Redesigning a minibinder against a bacterial PRC-barrel domain-containing protein

Target sequence: MSITFGDNVRILSSPETDDKGLTGKLGQVYGETTPSVTAVEVIGEVRNDYAINVAIEGIGSELWFAPELLELVDHAEGTEIVIGSYRAVRKADGTWDESGTNTSKEWWQFWK

Starting binder, 65 residues: SLEIKVKDKTKRFIMKFAIYLVAYLAGIRDVDVEVDEDEKTVTVKVDGETAVFYYDDKDNTLYKN

A model of the two together, with the target as the first chain:
């Protein structure tokens, strides 16, 4: 799959996206989900039980889309994330320039 | 606590972005995130478990308890 967390995307035309006024809008990928588990409403036809969360410019909310309704624009180069001593900067090729200790599983345990 | 820097985003988006990012890095899908801007809380639900975090307007840090 070519679209991943943090990517900038454009919403493609379909009967549903045209009707909702979403076609052509830009957004950023915030997550992914298994709709049969989370029961989120998905725009588009759900295939492979997979949907992508996009934070859309101008509407102040995030919506879930079928992946085929999204077009990759770029990888949001320059997005910087700092969590404790861990730092990651998004590169143009869609990878993260990381430094420090990636303890994400420990962070999740901390949250519980 | 979690300290987050993300360019040109509202506080609501920054808080959601942070939670989804940590989930992504941990290989966790299916995260439910709700931000209550009046109470300044972020409620995260994964696998039937719930955690509540707090923030303020001064920085981009999530606090537990």
């Amino acid at each position: 799959m070519s679209i991943t967390f943090g990517d900038n995307v454009r919403i493609l035309s379909s009967p549903e996206t045209d009707d909702k006024g979403l076609t052509g809008k830009l957004g950023q990928v915030y997550g992914e989900t298994t709709p049969s588990v989370t029961a989120v409403e998905v725009i588009g036809e759900v295939r492979n039980d997979y949907a992508i969360n996009v934070a859309i410019e101008g509407i102040g909310s995030e919506l879930w889309f079928a992946p085929e309704l999204l077009e990759l624009v770029d990888h949001a180069e320059g997005t910087e994330i700092v969590i404790g001593s861990y730092r990651a900067v998004r590169k143009a090729d869609g990878t993260w320039d990381e430094s420090g200790t990636n303890t994400s599983k420990e962070w999740w345990q901390f949250w519980k | 606590s979690l300290e987050i820097k993300v360019k040109d985003k509202t506080k609501r988006f920054i808080m959601k972005f942070a939670i989804y990012l940590v989930a992504y890095l941990a290989g966790i899908r299916d995260v439910d995130v709700e931000v209550d801007e009046d109470e300044k809380t972020v409620t995260v639900k994964v696998d039937g478990e719930t955690a509540v975090f707090y923030y303020d307007d001064k920085d981009n840090t999530l606090y537990k308890n």

The binder's helix lies across target Phe5, Tyr30, Ile81 and Ile83. Its loops reach polar target residues, including Gln28, Glu32 and Thr33, while its strands meet target Trp108 and Trp111. Every structure and binding outcome here comes from computation rather than experiment. Below, residues belong to the binder unless marked as the target's, and the incumbent is the best design so far.

1. Problem: What is the call on Tyr20Arg: keep, cut or indifferent? Solution: Keep; predicted binding improves. In the helix, Tyr20 rests against target Phe5 and Tyr30. Arginine retains target Phe5, reaches target Trp64 and hydrogen-bonds to the backbone of target Tyr30. A long stem with a hydrogen-donating tip seems to suit this mix of rings and backbone.

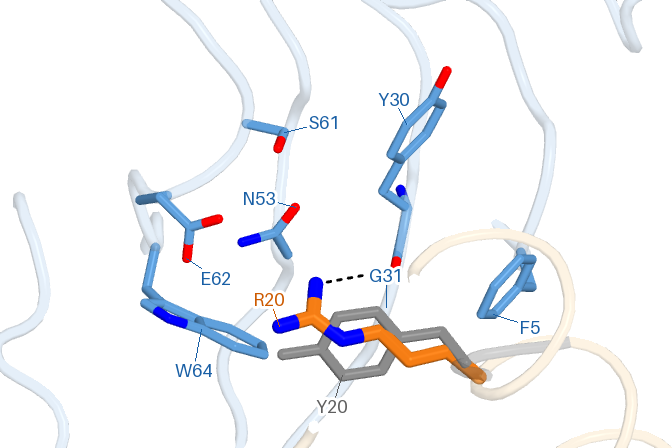
Tyr20Arg, with the old side chain gray, the new one orange, and target residues including Phe5, Tyr30 and Trp64 blue. The close-ups each come from a single predicted structure, whose polar contacts are dashed; the discussion ignores those that don't recur across predictions.

2. Problem: Would Asp8Gln with Thr10Asn make binding worse or better? Solution: Better, by prediction, and both join the incumbent. Neither original loop residue holds the target consistently. Gln8 now hydrogen-bonds to target Tyr30, Asn10 stays free, and Arg20 gains a salt bridge to target Glu62. Glutamine's longer reach may help, but the paired changes cannot be credited separately.

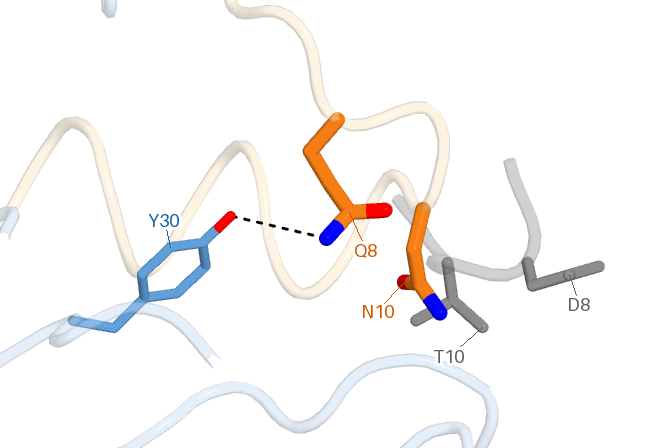
Asp8Gln and Thr10Asn near target Tyr30, with the old binder overlaid on the new pose.

3. Problem: Is the effect of Leu2Ile plus Ala51Arg on affinity positive, negative or null? Solution: About null as modelled, so the incumbent stays. Loop residue 2 keeps target Ile83 and Phe110 and adds target Trp107. On the fourth strand, Ala51 sits against target Trp111, whereas arginine only grazes target Trp111 and Lys112. The changes may cancel, or neither may matter much.

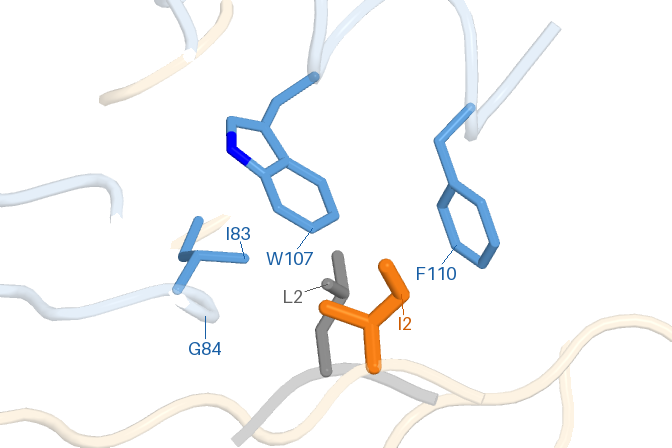
Leu2Ile beside target Ile83, Trp107 and Phe110.

4. Problem: Is Phe13Tyr with Phe17Trp a gain or a loss for binding? Solution: A predicted loss, and both are dropped. In the loop, Tyr13 adds hydrogen bonds to the backbone of target Gly60 and Ser61 but leaves target Glu62. In the helix, Trp17 meets target Phe5, Tyr30 and Thr79, just as phenylalanine does. These contacts do not clearly explain the loss.

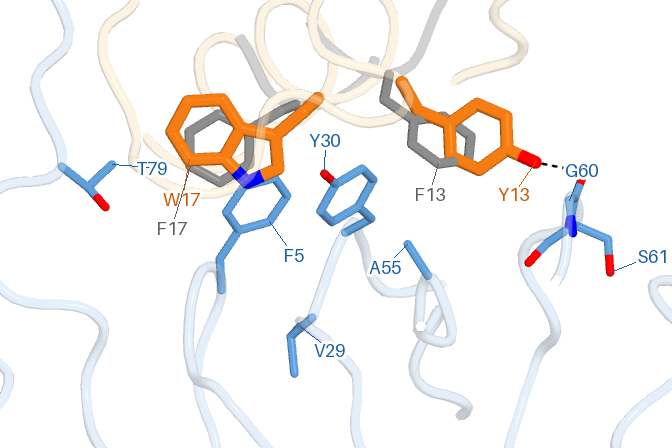
Phe13Tyr and Phe17Trp with target Phe5, Tyr30, Gly60 and Ser61.

5. Problem: Phe17Tyr with Ala26Glu: keep, cut or indifferent? Solution: Cut; computed binding worsens. Tyr17 keeps target Phe5 and Tyr30 but loses target Thr79. Farther along the helix, Ala26 simply touches target Ser104, while glutamate hydrogen-bonds to it and to the backbone of target Lys105. The new polar groups may pay more for shedding water than they recover, though either change could be responsible.

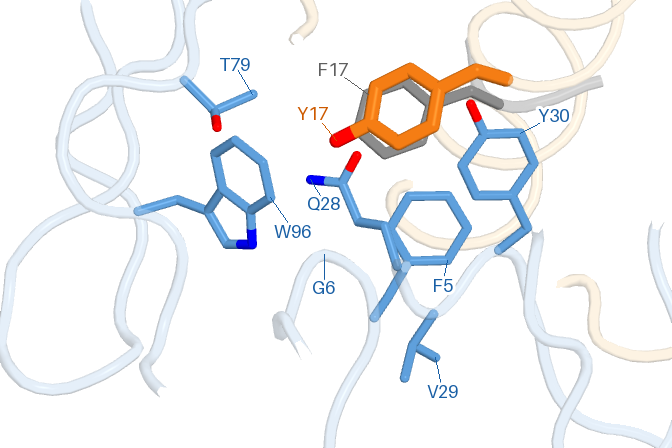
Phe17Tyr among target Phe5, Tyr30 and Thr79.

6. Problem: Would Val44Phe with Glu49Tyr make a worse binder or a better one? Solution: Better in the model, and both are carried forward. On the third strand, residue 44 meets target Trp111 before and after. On the fourth, Glu49 brushes target Trp108, while tyrosine finds no lasting partner. Leu25 also gains target Trp107, and Ile28 target Trp111. Ring-to-ring packing by Phe44 is a plausible but unisolated cause.

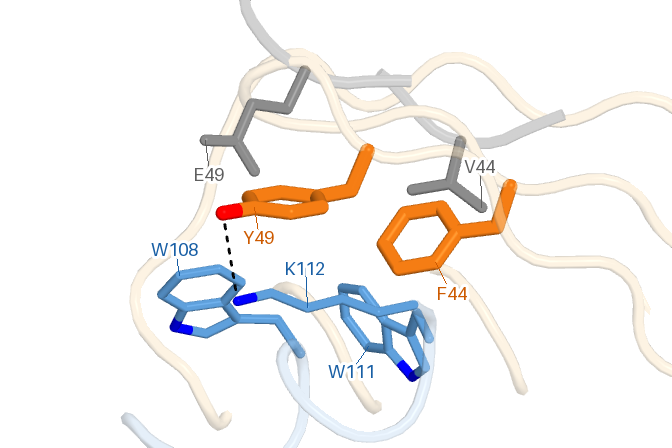
Val44Phe and Glu49Tyr with target Trp108, Trp111 and Lys112.

7. Problem: Do Arg20Phe and Arg29Lys have a positive, negative or null effect on affinity? Solution: Negative, as computed, so both arginines stay. Phe20 lies against target Phe5 and Tyr30 but cannot make arginine's backbone hydrogen bond or salt bridge. Loop residue Arg29 contacts target Glu32, Thr33 and Tyr50, salt-bridging the first, while lysine scarcely reaches that glutamate. Charge alone apparently does not preserve these contacts.

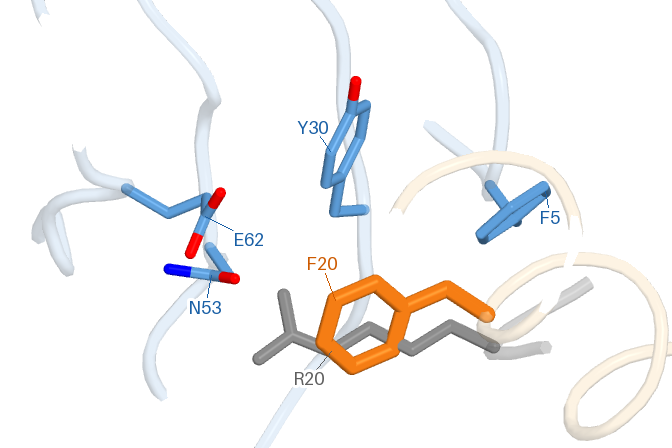
Arg20Phe with target Phe5, Tyr30, Asn53 and Glu62.

8. Problem: Is the variant pairing Arg20Phe with Leu21Ile a gain or a loss? Solution: A large predicted loss, leaving the incumbent in place. Phe20 again forfeits arginine's polar bonds and now touches only target Tyr30. Next door, Leu21 fits against target Phe5, Ile81 and Trp96, and isoleucine misses the tryptophan. Branching nearer the backbone may fit this hydrophobic patch poorly, compounding the losses at position 20.

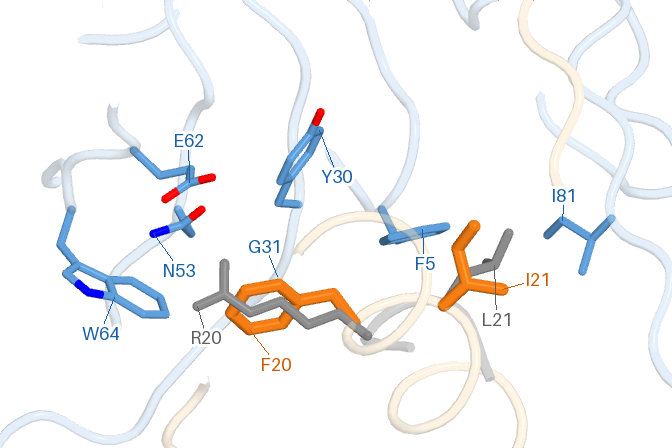
Arg20Phe and Leu21Ile with target Phe5, Tyr30, Glu62 and Ile81.

9. Problem: Should Gln8Tyr be kept, cut or treated as indifferent? Solution: Cut; predicted binding worsens sharply. In the incumbent, Gln8 hydrogen-bonds to target Gln28, Tyr30 and Thr79. Tyrosine merely leans on target Tyr30, and nearby Lys7, Asn10 and Arg12 lose hydrogen bonds to the target too. A slender amide, able to donate and accept, seems to support a network that the ring disrupts.

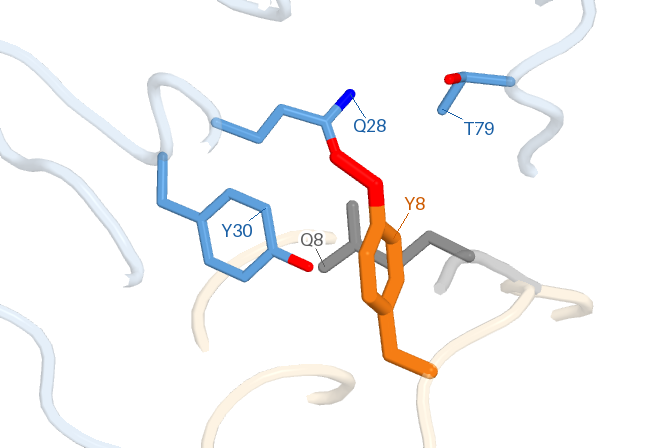
Gln8Tyr with target Gln28, Tyr30 and Thr79, the old binder overlaid on the new pose.

10. Problem: Would Phe17Tyr alone make binding worse or better? Solution: Worse, the model says, so Phe17 remains. Tyrosine keeps target Phe5, Tyr30 and Thr79 and adds target Gln28. However, Gln8 and Arg12 lose their hydrogen bonds to target Tyr30, and Asn10 loses its bond to target Gln28. The added hydroxyl may crowd the neighbouring loop.

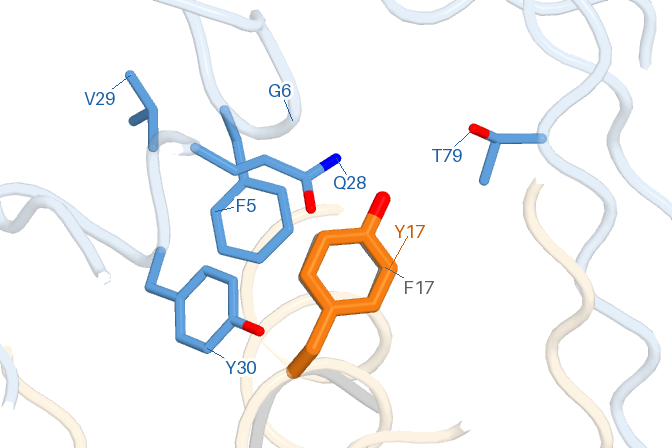
Phe17Tyr beside target Phe5, Gln28, Tyr30 and Thr79.

11. Problem: Is the effect of Leu21Phe on affinity positive, negative or null? Solution: Negative by prediction, and leucine stays. The ring keeps target Phe5, Ile81 and Trp96 and adds target Ile83. Yet Ile4 leaves target Ile81, and Gln8 and Asn10 lose hydrogen bonds to target Thr79 and Gln28 respectively. Extra bulk probably shifts the surrounding interface, even as this residue touches more.

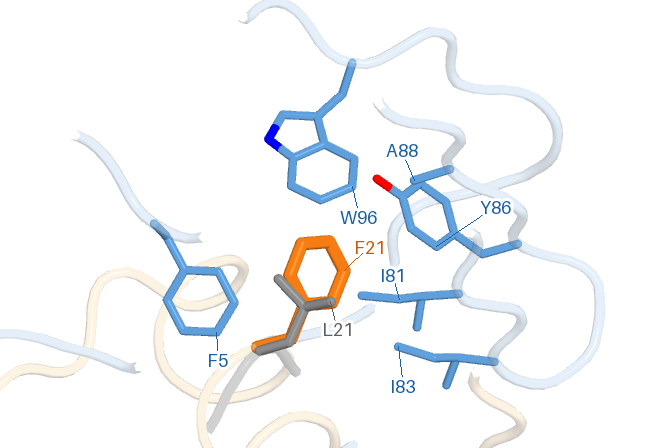
Leu21Phe among target Phe5, Ile81, Ile83 and Trp96.

12. Problem: Does binding gain or lose from Phe17Tyr with Tyr24Leu? Solution: It is expected to lose heavily, and neither change survives. Tyr17 retains only target Tyr30, and hydrogen bonds from Gln8, Asn10 and Arg12 disappear again. Helix residue Tyr24 rests on target Phe5, which leucine only skims. The drop exceeds that for Phe17Tyr alone, suggesting that Tyr24's ring contributes useful packing.

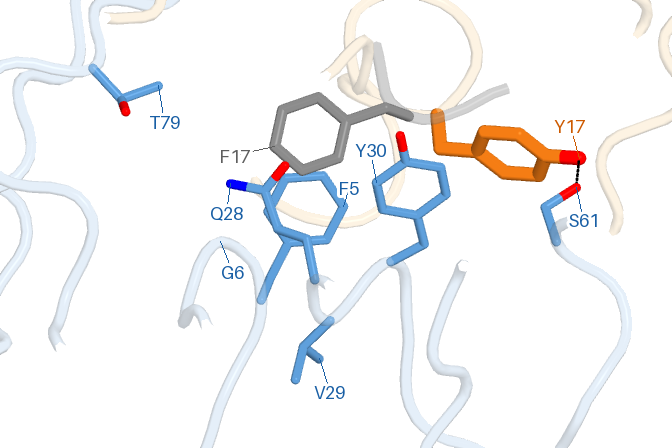
Phe17Tyr with target Phe5, Tyr30, Ser61 and Thr79.

13. Problem: What is the call on Phe17Trp with Asp30Asn: keep, cut or indifferent? Solution: Cut; modelled binding is far worse. Trp17 keeps phenylalanine's partners, but Gln8 and Asn10 lose hydrogen bonds. Loop residue Asp30 bonds to the side chains of target Thr33 and Thr34, whereas asparagine retains only the bond to the latter's backbone and contact with target Thr38. A carboxylate probably suits these hydroxyls better, although the tryptophan may share the blame.

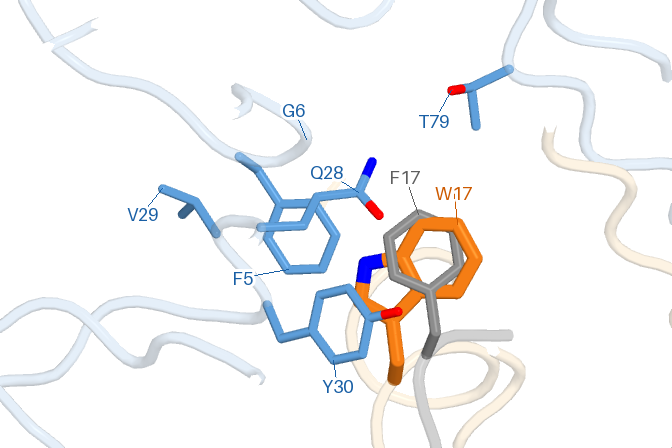
Phe17Trp beside target Phe5, Gln28, Tyr30 and Thr79.

14. Problem: Would Val6Leu leave this binder worse or better? Solution: Worse in predicted binding, so valine stays. On the first strand, Val6 sits against target Ile81. Leucine gives that up for glancing contact with target Tyr30, Thr79 and Glu80, and Gln8 loses its hydrogen bonds. Valine's compact shape and preference for strands may help position the following loop.

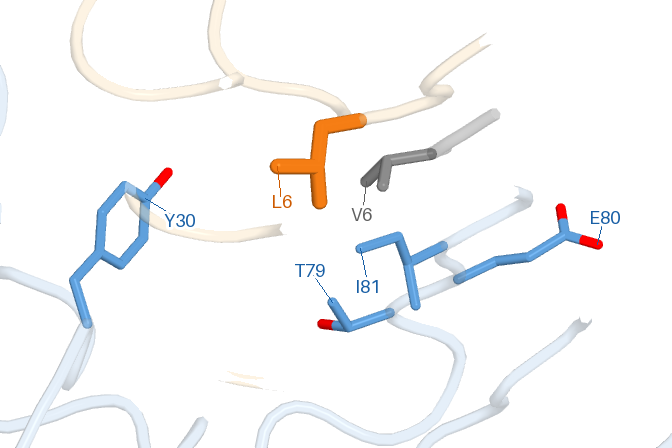
Val6Leu with target Tyr30, Thr79, Glu80 and Ile81.

15. Problem: Is Phe44Val plus Ala51Arg positive, negative or null for affinity? Solution: Negative as computed, and the incumbent holds. Phe44 and Ala51 both contact target Trp111. Valine hardly reaches it, and arginine turns to target Lys112, bonding to its backbone. Since Ala51Arg is part of a neutral pair in step 3, removing the ring is the likelier cause, though this is not isolated.

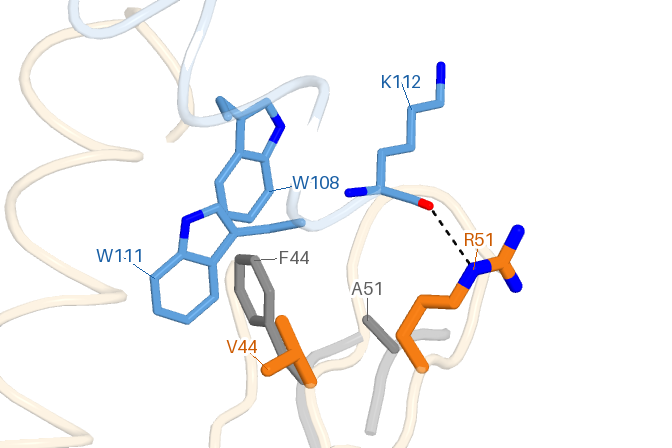
Phe44Val and Ala51Arg with target Trp108, Trp111 and Lys112, the old binder overlaid on the new pose.

16. Problem: Is the Phe13Glu variant a gain or a loss for binding? Solution: A predicted gain, and it becomes the incumbent. Phe13 spreads across target Tyr30, Ala55, Gly60, Ser61 and Glu62. Glutamate instead hydrogen-bonds to the side chain and backbone of target Ser61, which Lys16 now bonds to as well. These bonds seemingly outweigh the like charge of target Glu62 nearby, the loss of Arg20's salt bridge and the loss of Gln8's bond to target Tyr30.

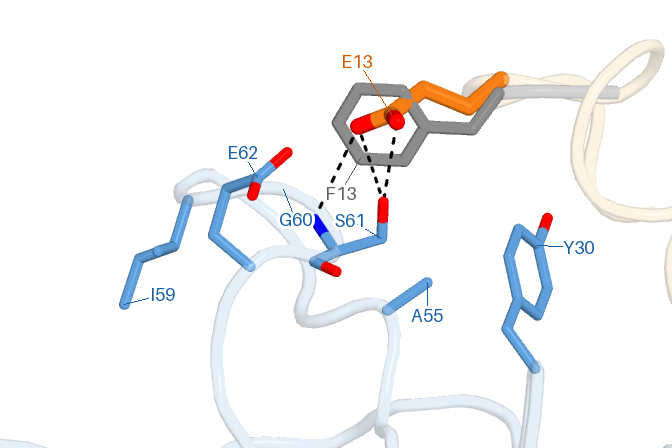
Phe13Glu beside target Tyr30, Gly60, Ser61 and Glu62.

17. Problem: Tyr49Glu with Ala51Tyr: keep, cut or indifferent? Solution: Keep both; computed binding improves. Returning residue 49 to glutamate gives up the contact that Tyr49 by now makes with target Lys112. Ala51 only brushes target Trp111 in the incumbent, whereas tyrosine settles against both target residues. A ring may be better placed at 51, even though Val6 leaves target Ile81 and Arg29 loses its salt bridge.

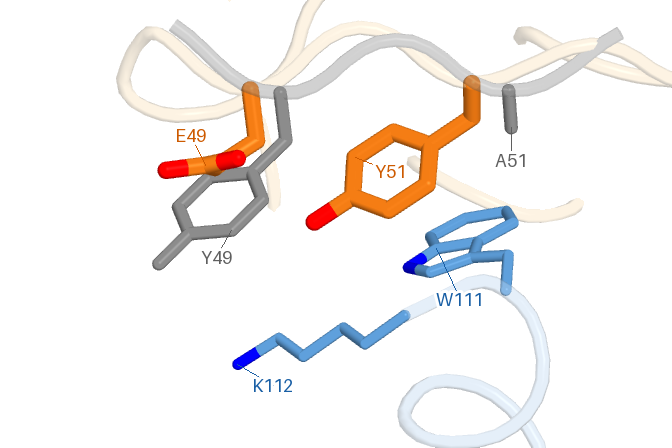
Tyr49Glu and Ala51Tyr with target Trp111 and Lys112.

18. Problem: Would Arg12Ile make binding worse or better? Solution: Far worse, by prediction, so arginine stays. The backbone of loop residue Arg12 hydrogen-bonds to target Tyr30, while isoleucine holds nothing on the target. Lys7 also loses its backbone pairing with target Glu80, and Leu2 and Ile4 lose packing. Because the lost bond at 12 comes from the backbone, the branched side chain probably acts by reshaping the loop.

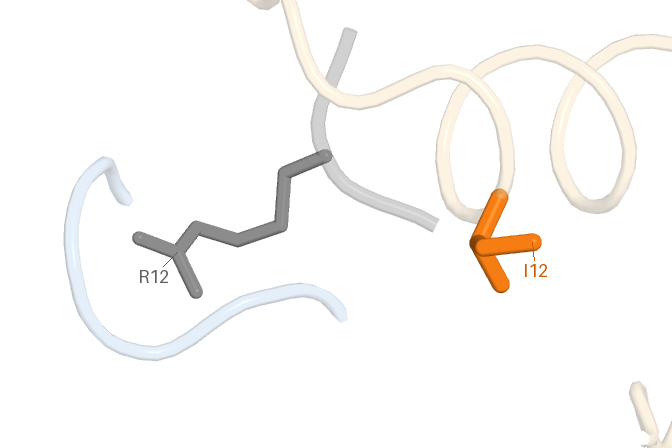
Arg12Ile, with the old binder overlaid on the new pose and no target residue near enough to draw.

The best design is the incumbent from step 17, predicted to bind far better than the start, with a confidently modelled interface. It carries Asp8Gln, Thr10Asn, Phe13Glu, Tyr20Arg, Val44Phe and Ala51Tyr.

Final sequence: SLEIKVKQKNKREIMKFAIRLVAYLAGIRDVDVEVDEDEKTVTFKVDGETYVFYYDDKDNTLYKN

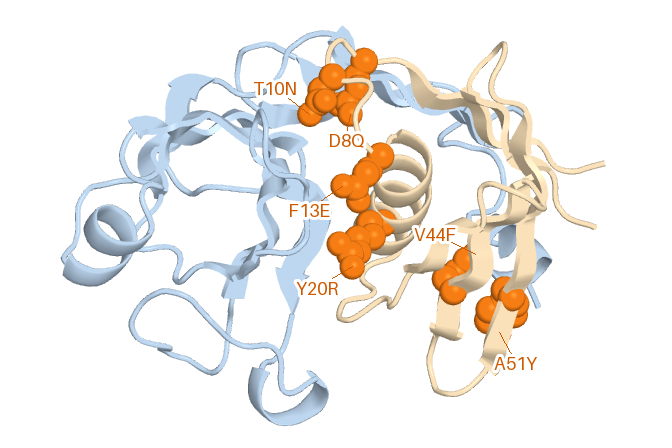
The final complex, with the target pale blue, the binder pale orange and side chains that differ from the start as orange spheres.

What does this target want from a binder? The predictions favor a closely fitted helix over target Phe5, with Phe17, Leu21 and probably Tyr24 supplying the packing. Beside them, Arg20 combines contact with target Phe5 and Trp64 with hydrogen bonds to target Asn53 and the backbone of target Tyr30.

Around that core they favor polar loops: amides at 8 and 10 for target Gln28 and Tyr30, arginine at 12, glutamate at 13 for target Ser61, and probably Arg29 and Asp30 for target Glu32 through Thr34. The first strand pairs its backbone with target Glu80, Val82 and Gly84. Rings at 44 and 51 appear to suit target Trp111, although each arrives with another change.

The predictions disfavor larger side chains at 6, 17 and 21, tyrosine at 8, isoleucine at 12, and the aromatic rings tried at 20. Above all, they argue against adding local contacts at the expense of the hydrogen-bond network running from Lys7 to Arg12.